Mutating a minibinder against a fungal carbonic anhydrase

The target is carbonic anhydrase from an unclassified Rutstroemia.

Target sequence: MSDLTPIQEHILKANEAYAKSFTKIDLPVYPTKHYAIITCMDARINPLAAFGIKLGEAHIIRNGGGNVKEGMRSLLASTLHLETKEILVIKHTNCGLSTVSNWEAMKEVATNLGAKALLELETTVGHDIMPIDDLEEAVRKDVEYLKSSALIKDDVVISGWVYDIETGRVRKLL

Starting binder sequence: MTAEEELEEEAVKTFKEEGFLAVLRNFVFLIKKEGAFSRPTIRKILLRVLKKLGFSPEEQEDALDVFDEYVDKN

Predicted starting complex, target first:
């Protein structure tokens, strides 16, 4: 108790309150609405509220930039094993990945972590952090990647969206 | 352009596009398999590459130490 960080204490208190009102829910392991979203991990996005997702209805996959290549393991499990029939690729305005290049990222690693860390970067993350130069084109490319992938069944519906971080509005791009 | 100038330009490009490890792999090949360049010559080229890429003197020394270790192991 006294050895916990403030964040750890917060999580335990919040979970205690949550668990007190928790009732056994008879939900299956698969999402009941049979869809998944893949979107950015940006803390300013609340997918449950912004997209009306209730407990058990959809998979919510998040990473830097809402990137489908990085998310492929989860998308494969979702569509092939867990009955998902629709994927929504949702990227957002003012994403942090739109402000950094692959070179700048590598240089930051070298400066803050050293040259040996650059070697580890190549063997773990790779040299391509998949920066976003053009938001709409990034969405189109990710959707096309999924549509052309042998790992995603042909009957899976795939769409691309832009979420406006300043207004909370989402629009369908394709 | 001289062979050294061409190698330097290629290494700058490789570093930016593929990363430090790709540069080191190419350099080990040139030193140990082709023998076209000596290790001291390649080390000088790497130093010039690091300077062109904006590495500080401390970062240059660190990268050269990593190069030395990599060549010794490979």
């Amino acid at each position: 108790m006294s050895d916990l960080t403030p964040i750890q204490e917060h999580i335990l208190k919040a979970n205690e309150a949550y668990a007190k009102s928790f009732t056994k829910i008879d939900l299956p392991v698969y999402p009941t609405k049979h869809y998944a979203i893949i979107t950015c991990m940006d803390a300013r996005i609340n997918p449950l509220a912004a997209f009306g997702i209730k407990l058990g209805e959809a998979h919510i996959i998040r990473n830097g930039g809402g990137n489908v290549k990085e998310g492929m393991r989860s998308l494969l499990a979702s569509t092939l094993h867990l009955e998902t029939k629709e994927i929504l690729v949702i990227k957002h305005t003012n994403c942090g990945l739109s402000t950094v290049s692959n070179w700048e990222a590598m240089k930051e690693v070298a400066t803050n972590l050293g040259a040996k860390a650059l070697l580890e970067l190549e063997t773990t993350v790779g040299h391509d952090i998949m920066p976003i130069d053009d938001l709409e084109e990034a969405v189109r490319k990710d959707v096309e990647y999924l549509k052309s992938s042998a790992l995603i069944k042909d009957d899976v519906v795939i769409s691309g969206w832009v979420y406006d971080i300043e207004t909370g509005r989402v629009r369908k791009l394709l | 352009m001289t062979a050294e100038e061409e190698l330097e330009e290629e290494a700058v490009k490789t570093f930016k596009e593929e990363g430090f490890l790709a540069v080191l792999r190419n350099f080990v090949f040139l030193i140990k398999k082709e023998g076209a360049f000596s290790r001291p010559t390649i080390r000088k080229i790497l130093l010039r590459v690091l300077k062109k890429l904006g590495f500080s003197p401390e970062e240059q020394e660190d990268a050269l130490d990593v190069f030395d270790e990599y060549v010794d192991k490979n």

All structures and outcomes here are computed predictions, and none has been measured in a laboratory.

1. Problem: What does E17→N, in helix 1 of the starting binder, do to the complex? Solution: It is predicted to stabilize the complex, and this candidate becomes the baseline. E17 makes a backbone hydrogen bond to target H127, whereas N17 only grazes that residue. Meanwhile, binder L21 gains a backbone hydrogen bond to target E122. Removing a negative charge may help this region settle, but the contacts give no clear reason for the gain.

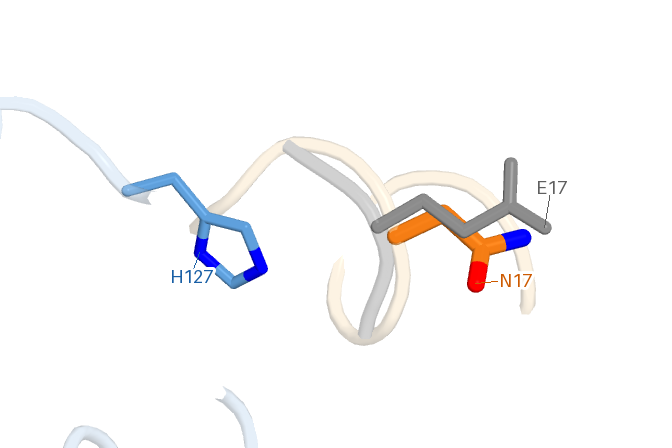
Close-up of E17→N beside target H127, with the old side chain gray, the new one orange and target residues blue. Throughout, dashed lines are the polar contacts of just the one model drawn; the description keeps to bonds found in a majority of the models.

2. Problem: How does E59→I, in the binder's helix 4, compare with the baseline? Solution: The mutation is predicted to stabilize the complex and is carried forward. The glutamate both rests against target T111 and forms a hydrogen bond with it, while isoleucine keeps only the packing. Threonine has a methyl group as well as a hydroxyl, so a branched nonpolar neighbor may suit it better than a charge that is costly to shield from water.

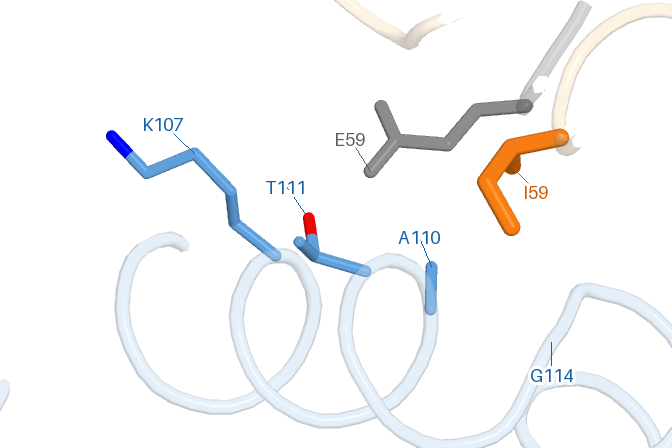
Close-up of E59→I with target K107, A110, T111 and G114.

3. Problem: The baseline now carries E17→N/E59→I. What follows from D62→Q in helix 4? Solution: A large destabilization is predicted, so D62 stays. Aspartate lies against target A115 and hydrogen-bonds to its backbone. Glutamine preserves the bond but loses the packing, and new contacts from binder L21 to target E122 and binder I59 to target A110 do not compensate. The site seems to need aspartate's short reach, its charge, or both.

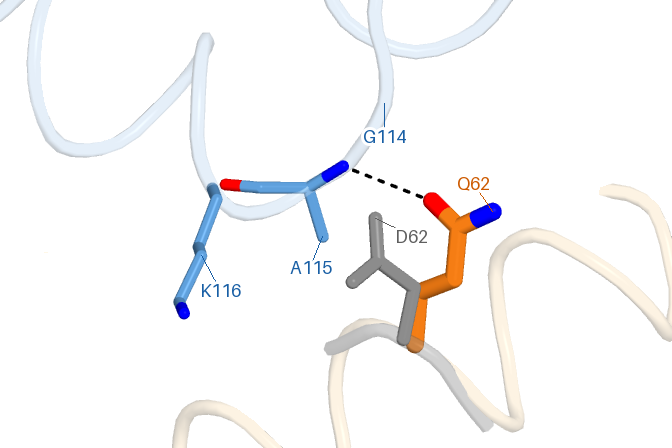
Close-up of D62→Q with target G114, A115 and K116.

4. Problem: What is the effect of reversing a charge in helix 1 with E18→K? Solution: This candidate is predicted to destabilize the complex and is set aside. E18 only brushes target H127, and lysine brushes both H127 and E122. Binder F20 loses its backbone hydrogen bond to target E122, although binder L21 and I59 gain packing on target E122 and A110, respectively. The positive charge may unsettle the neighboring backbone without forming a useful salt bridge.

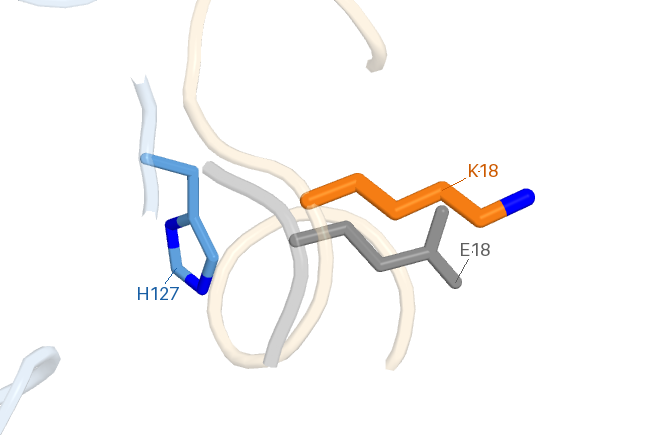
Close-up of E18→K beside target H127.

5. Problem: How does the complex respond to L53→M in the binder's helix 3? Solution: It is predicted to be strongly destabilized, and the baseline keeps leucine. Both side chains sit against target W103, and binder L21 and I59 again pick up packing on target E122 and A110. These contacts do not explain the loss. Possibly branched leucine fits the tryptophan ring more snugly than flexible methionine does.

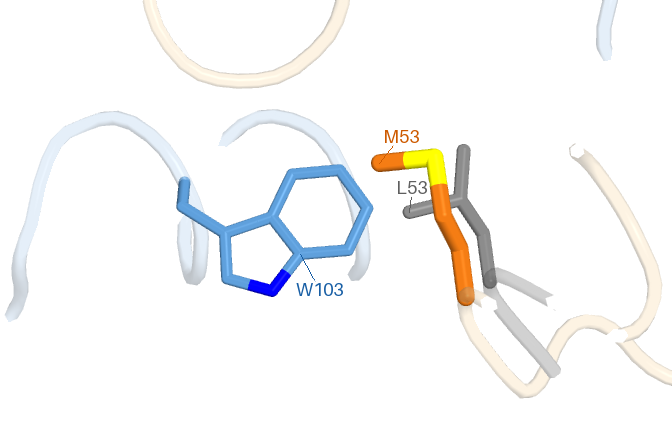
Close-up of L53→M beside target W103.

6. Problem: What happens when V66→S puts a small polar residue in helix 4? Solution: The prediction is a sharp destabilization of the complex, so the mutation is dropped. Valine packs against target A115 and K116, but serine makes only glancing contact with these and with target L119. Valine's methyl groups probably fill a space beside the alanine and the lysine's hydrocarbon stem that serine is too small and polar to fill.

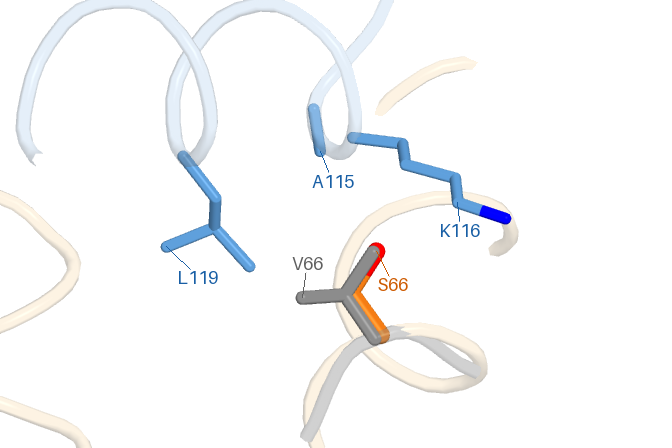
Close-up of V66→S with target A115, K116 and L119.

7. Problem: How does F55→W, in the loop between binder helices 3 and 4, fare? Solution: It is predicted to destabilize the complex, and F55 is retained. Phenylalanine rests on target W103 and A110. Tryptophan keeps A110 and reaches target L118 but gives up W103. The larger ring system apparently sits differently, and its new contact seems a poor exchange for packing between two aromatic side chains.

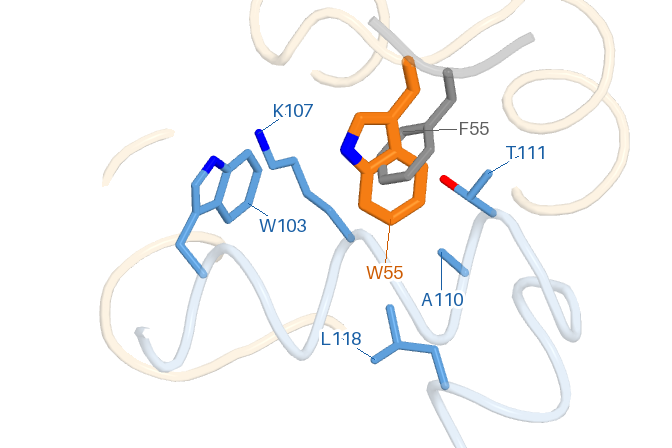
Close-up of F55→W with target W103, K107, A110, T111 and L118.

8. Problem: Back in helix 4, what does V66→F do? Solution: Phenylalanine is predicted to destabilize the complex severely and is not kept. Valine nestles against target A115 and K116, whereas this candidate cannot be placed on the target with confidence, so its contacts are unknown. Together with the serine result, this suggests a space that needs a nonpolar side chain of modest size.

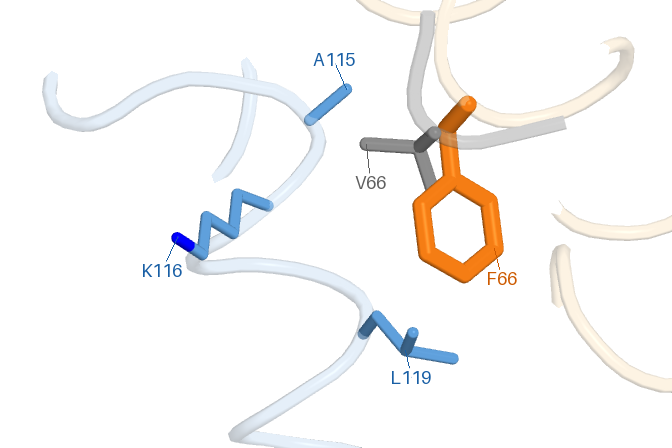
Close-up of V66→F with target A115, K116 and L119.

9. Problem: What is the outcome of D62→M in helix 4? Solution: A much less stable complex is predicted, leaving the baseline unchanged. Methionine lies against target G114, losing both aspartate's packing on target A115 and its hydrogen bond to that residue's backbone. As with glutamine, a longer, uncharged side chain seems unable to reproduce aspartate's close polar fit.

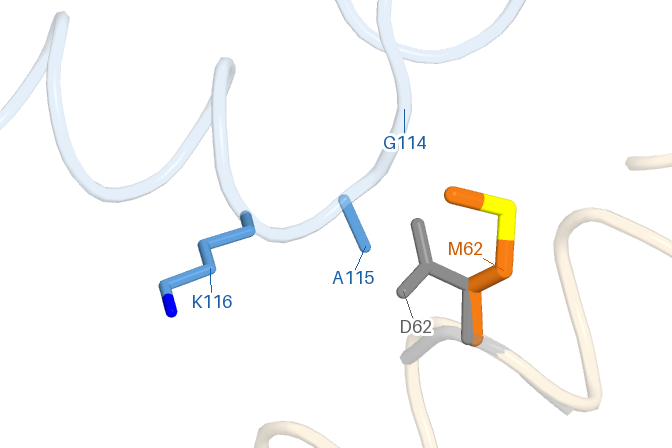
Close-up of D62→M with target G114, A115 and K116.

10. Problem: How does A63→F, also in helix 4, compare with the baseline? Solution: It is predicted to stabilize the complex and joins the baseline. Alanine scarcely reaches target A115, while phenylalanine packs against target A110, A115 and L118. The ring appears to fill a nonpolar hollow that alanine leaves open. Binder F20 stops packing on target L118, but the new contacts seem to outweigh that loss.

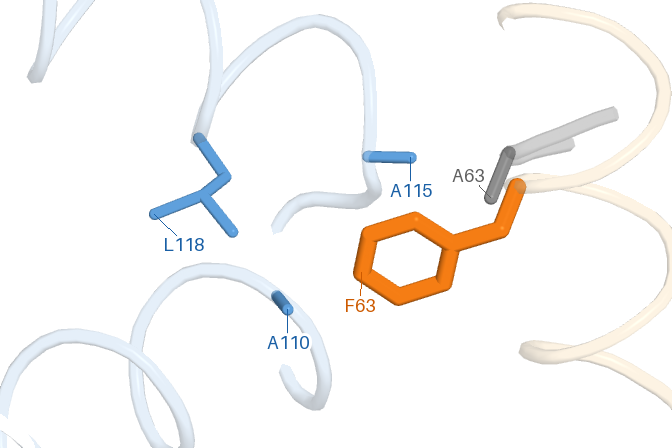
Close-up of A63→F with target A110, A115 and L118.

11. Problem: With E17→N/E59→I/A63→F as the baseline, what does E69→P do in helix 4? Solution: Predicted stability is essentially unchanged, and the mutation is not adopted. E69 forms a salt bridge with target K116 in the starting design but only skims it in this baseline, and proline has no lasting contact with the target. Proline often disrupts helices, so its tolerance here may reflect a position near the binder's end, at the edge of the interface.

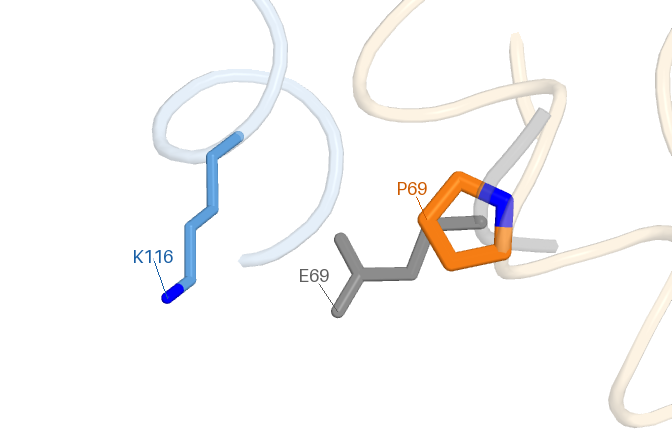
Close-up of E69→P beside target K116.

12. Problem: What comes of E18→M in helix 1? Solution: The complex is predicted to be about as stable as before, so E18 remains. Glutamate and methionine each make only light contact with target H127. The negative charge therefore looks dispensable, and the earlier penalty may come from something lysine introduces, such as its positive charge, although that comparison used a different baseline.

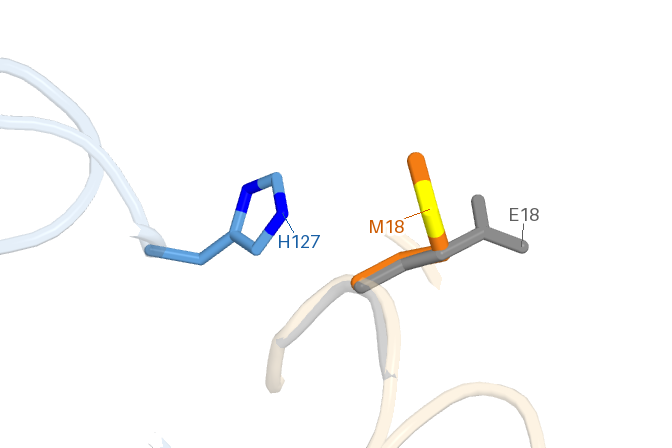
Close-up of E18→M beside target H127.

13. Problem: How does E69→W in helix 4 affect the complex? Solution: It is predicted neither to stabilize nor to destabilize it appreciably, and the baseline stands. Tryptophan packs against target K116, which glutamate hardly reaches. Since glutamate, proline and tryptophan all fare alike, this position probably contributes little, and an added contact here brings no evident benefit.

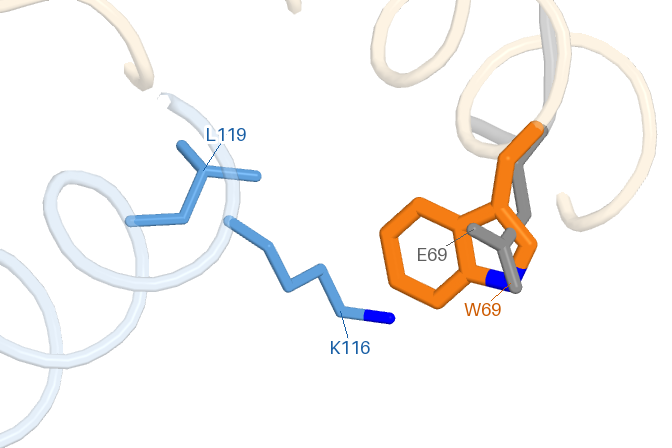
Close-up of E69→W with target K116 and L119.

14. Problem: What results from placing an aromatic ring in helix 4 with D62→F? Solution: The mutation is predicted to destabilize the complex greatly and is discarded. The hydrogen bond to the backbone of target A115 disappears, and the ring only grazes that residue. Binder F20 and V66 gain packing on target L119 without making up the loss. Glutamine, methionine and phenylalanine are all larger than aspartate and uncharged, so these candidates cannot separate the role of size from that of charge.

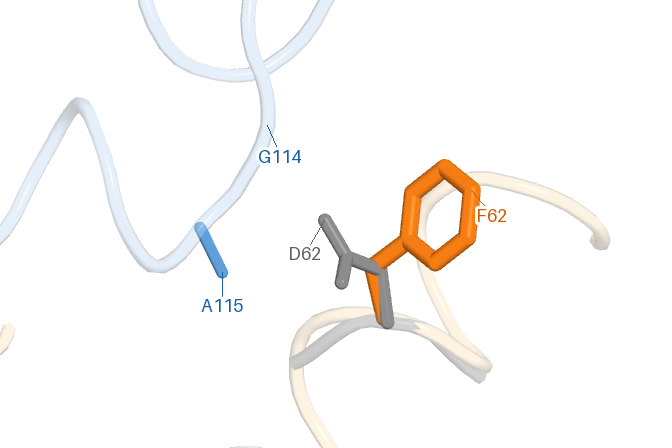
Close-up of D62→F with target G114 and A115.

15. Problem: What does adding a hydroxyl through F15→Y, in helix 1, do? Solution: Strong destabilization is predicted, and F15 is kept. Phenylalanine packs against target W103 and L118, while tyrosine only brushes these and target H127. Binder F55 also loses its packing on W103, and binder N17 loses the backbone hydrogen bond it makes to H127 in this baseline. New backbone hydrogen bonds join binder K16 to target H127 and binder L53 to target K107. The hydroxyl probably fits poorly in this nonpolar cluster and shifts its neighbors.

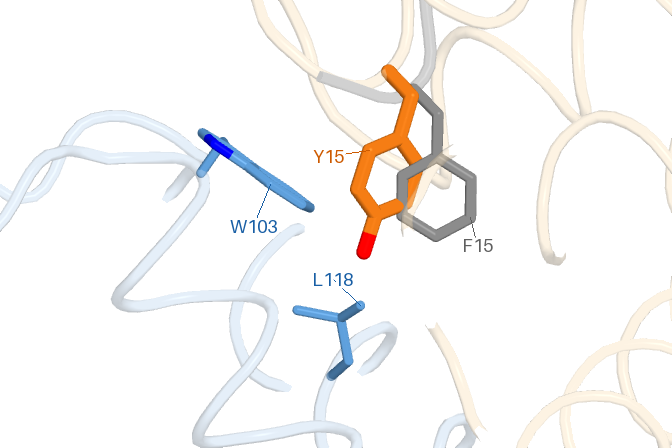
Close-up of F15→Y with target W103 and L118.

The best design overall is candidate 10, carrying E17→N/E59→I/A63→F. It is predicted to form a far more stable complex than the starting binder, and its interface is modelled with confidence.

Final binder sequence: MTAEEELEEEAVKTFKNEGFLAVLRNFVFLIKKEGAFSRPTIRKILLRVLKKLGFSPEIQEDFLDVFDEYVDKN

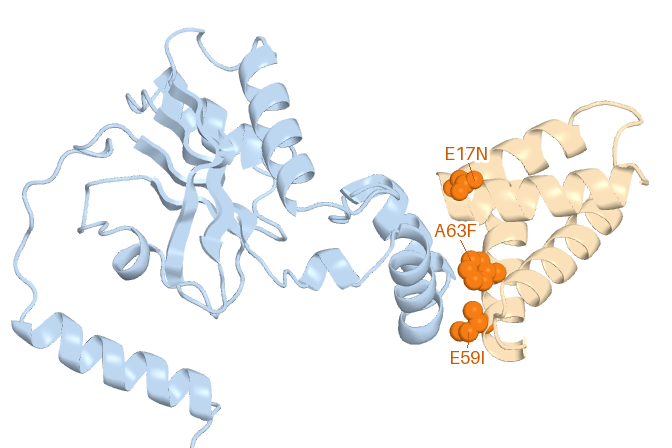
The whole final complex, with the target pale blue, the binder pale orange and the side chains that differ from the start as orange spheres.

For this target, the predictions favor closely fitted nonpolar side chains along a largely helical surface. Binder F15, L53 and F55 gather around target W103, and even conservative mutations at these positions are predicted to destabilize the complex. They also favor isoleucine at binder position 59 against target T111, phenylalanine at 63 against target A110, A115 and L118, and a compact valine at 66 against target A115 and K116. Binder K16 rests on target W103, and binder L21 and L24 on target L119, though these positions are not varied.

Among polar residues, the predictions favor aspartate at binder position 62, hydrogen-bonded to the backbone of target A115, and asparagine over glutamate at 17. In the final model, backbone hydrogen bonds link binder N17 to target H127, and binder F20 and L21 to target E122. Binder position 69 accepts very different side chains, and 18 accepts methionine.

The changes to avoid in the binder, according to the predictions, are larger uncharged residues at 62, a small polar or bulky aromatic residue at 66, tyrosine at 15, methionine at 53, tryptophan at 55 and lysine at 18. Extra bulk is favored where it appears to fill an empty nonpolar space, as at 63, and disfavored where the fit already seems close.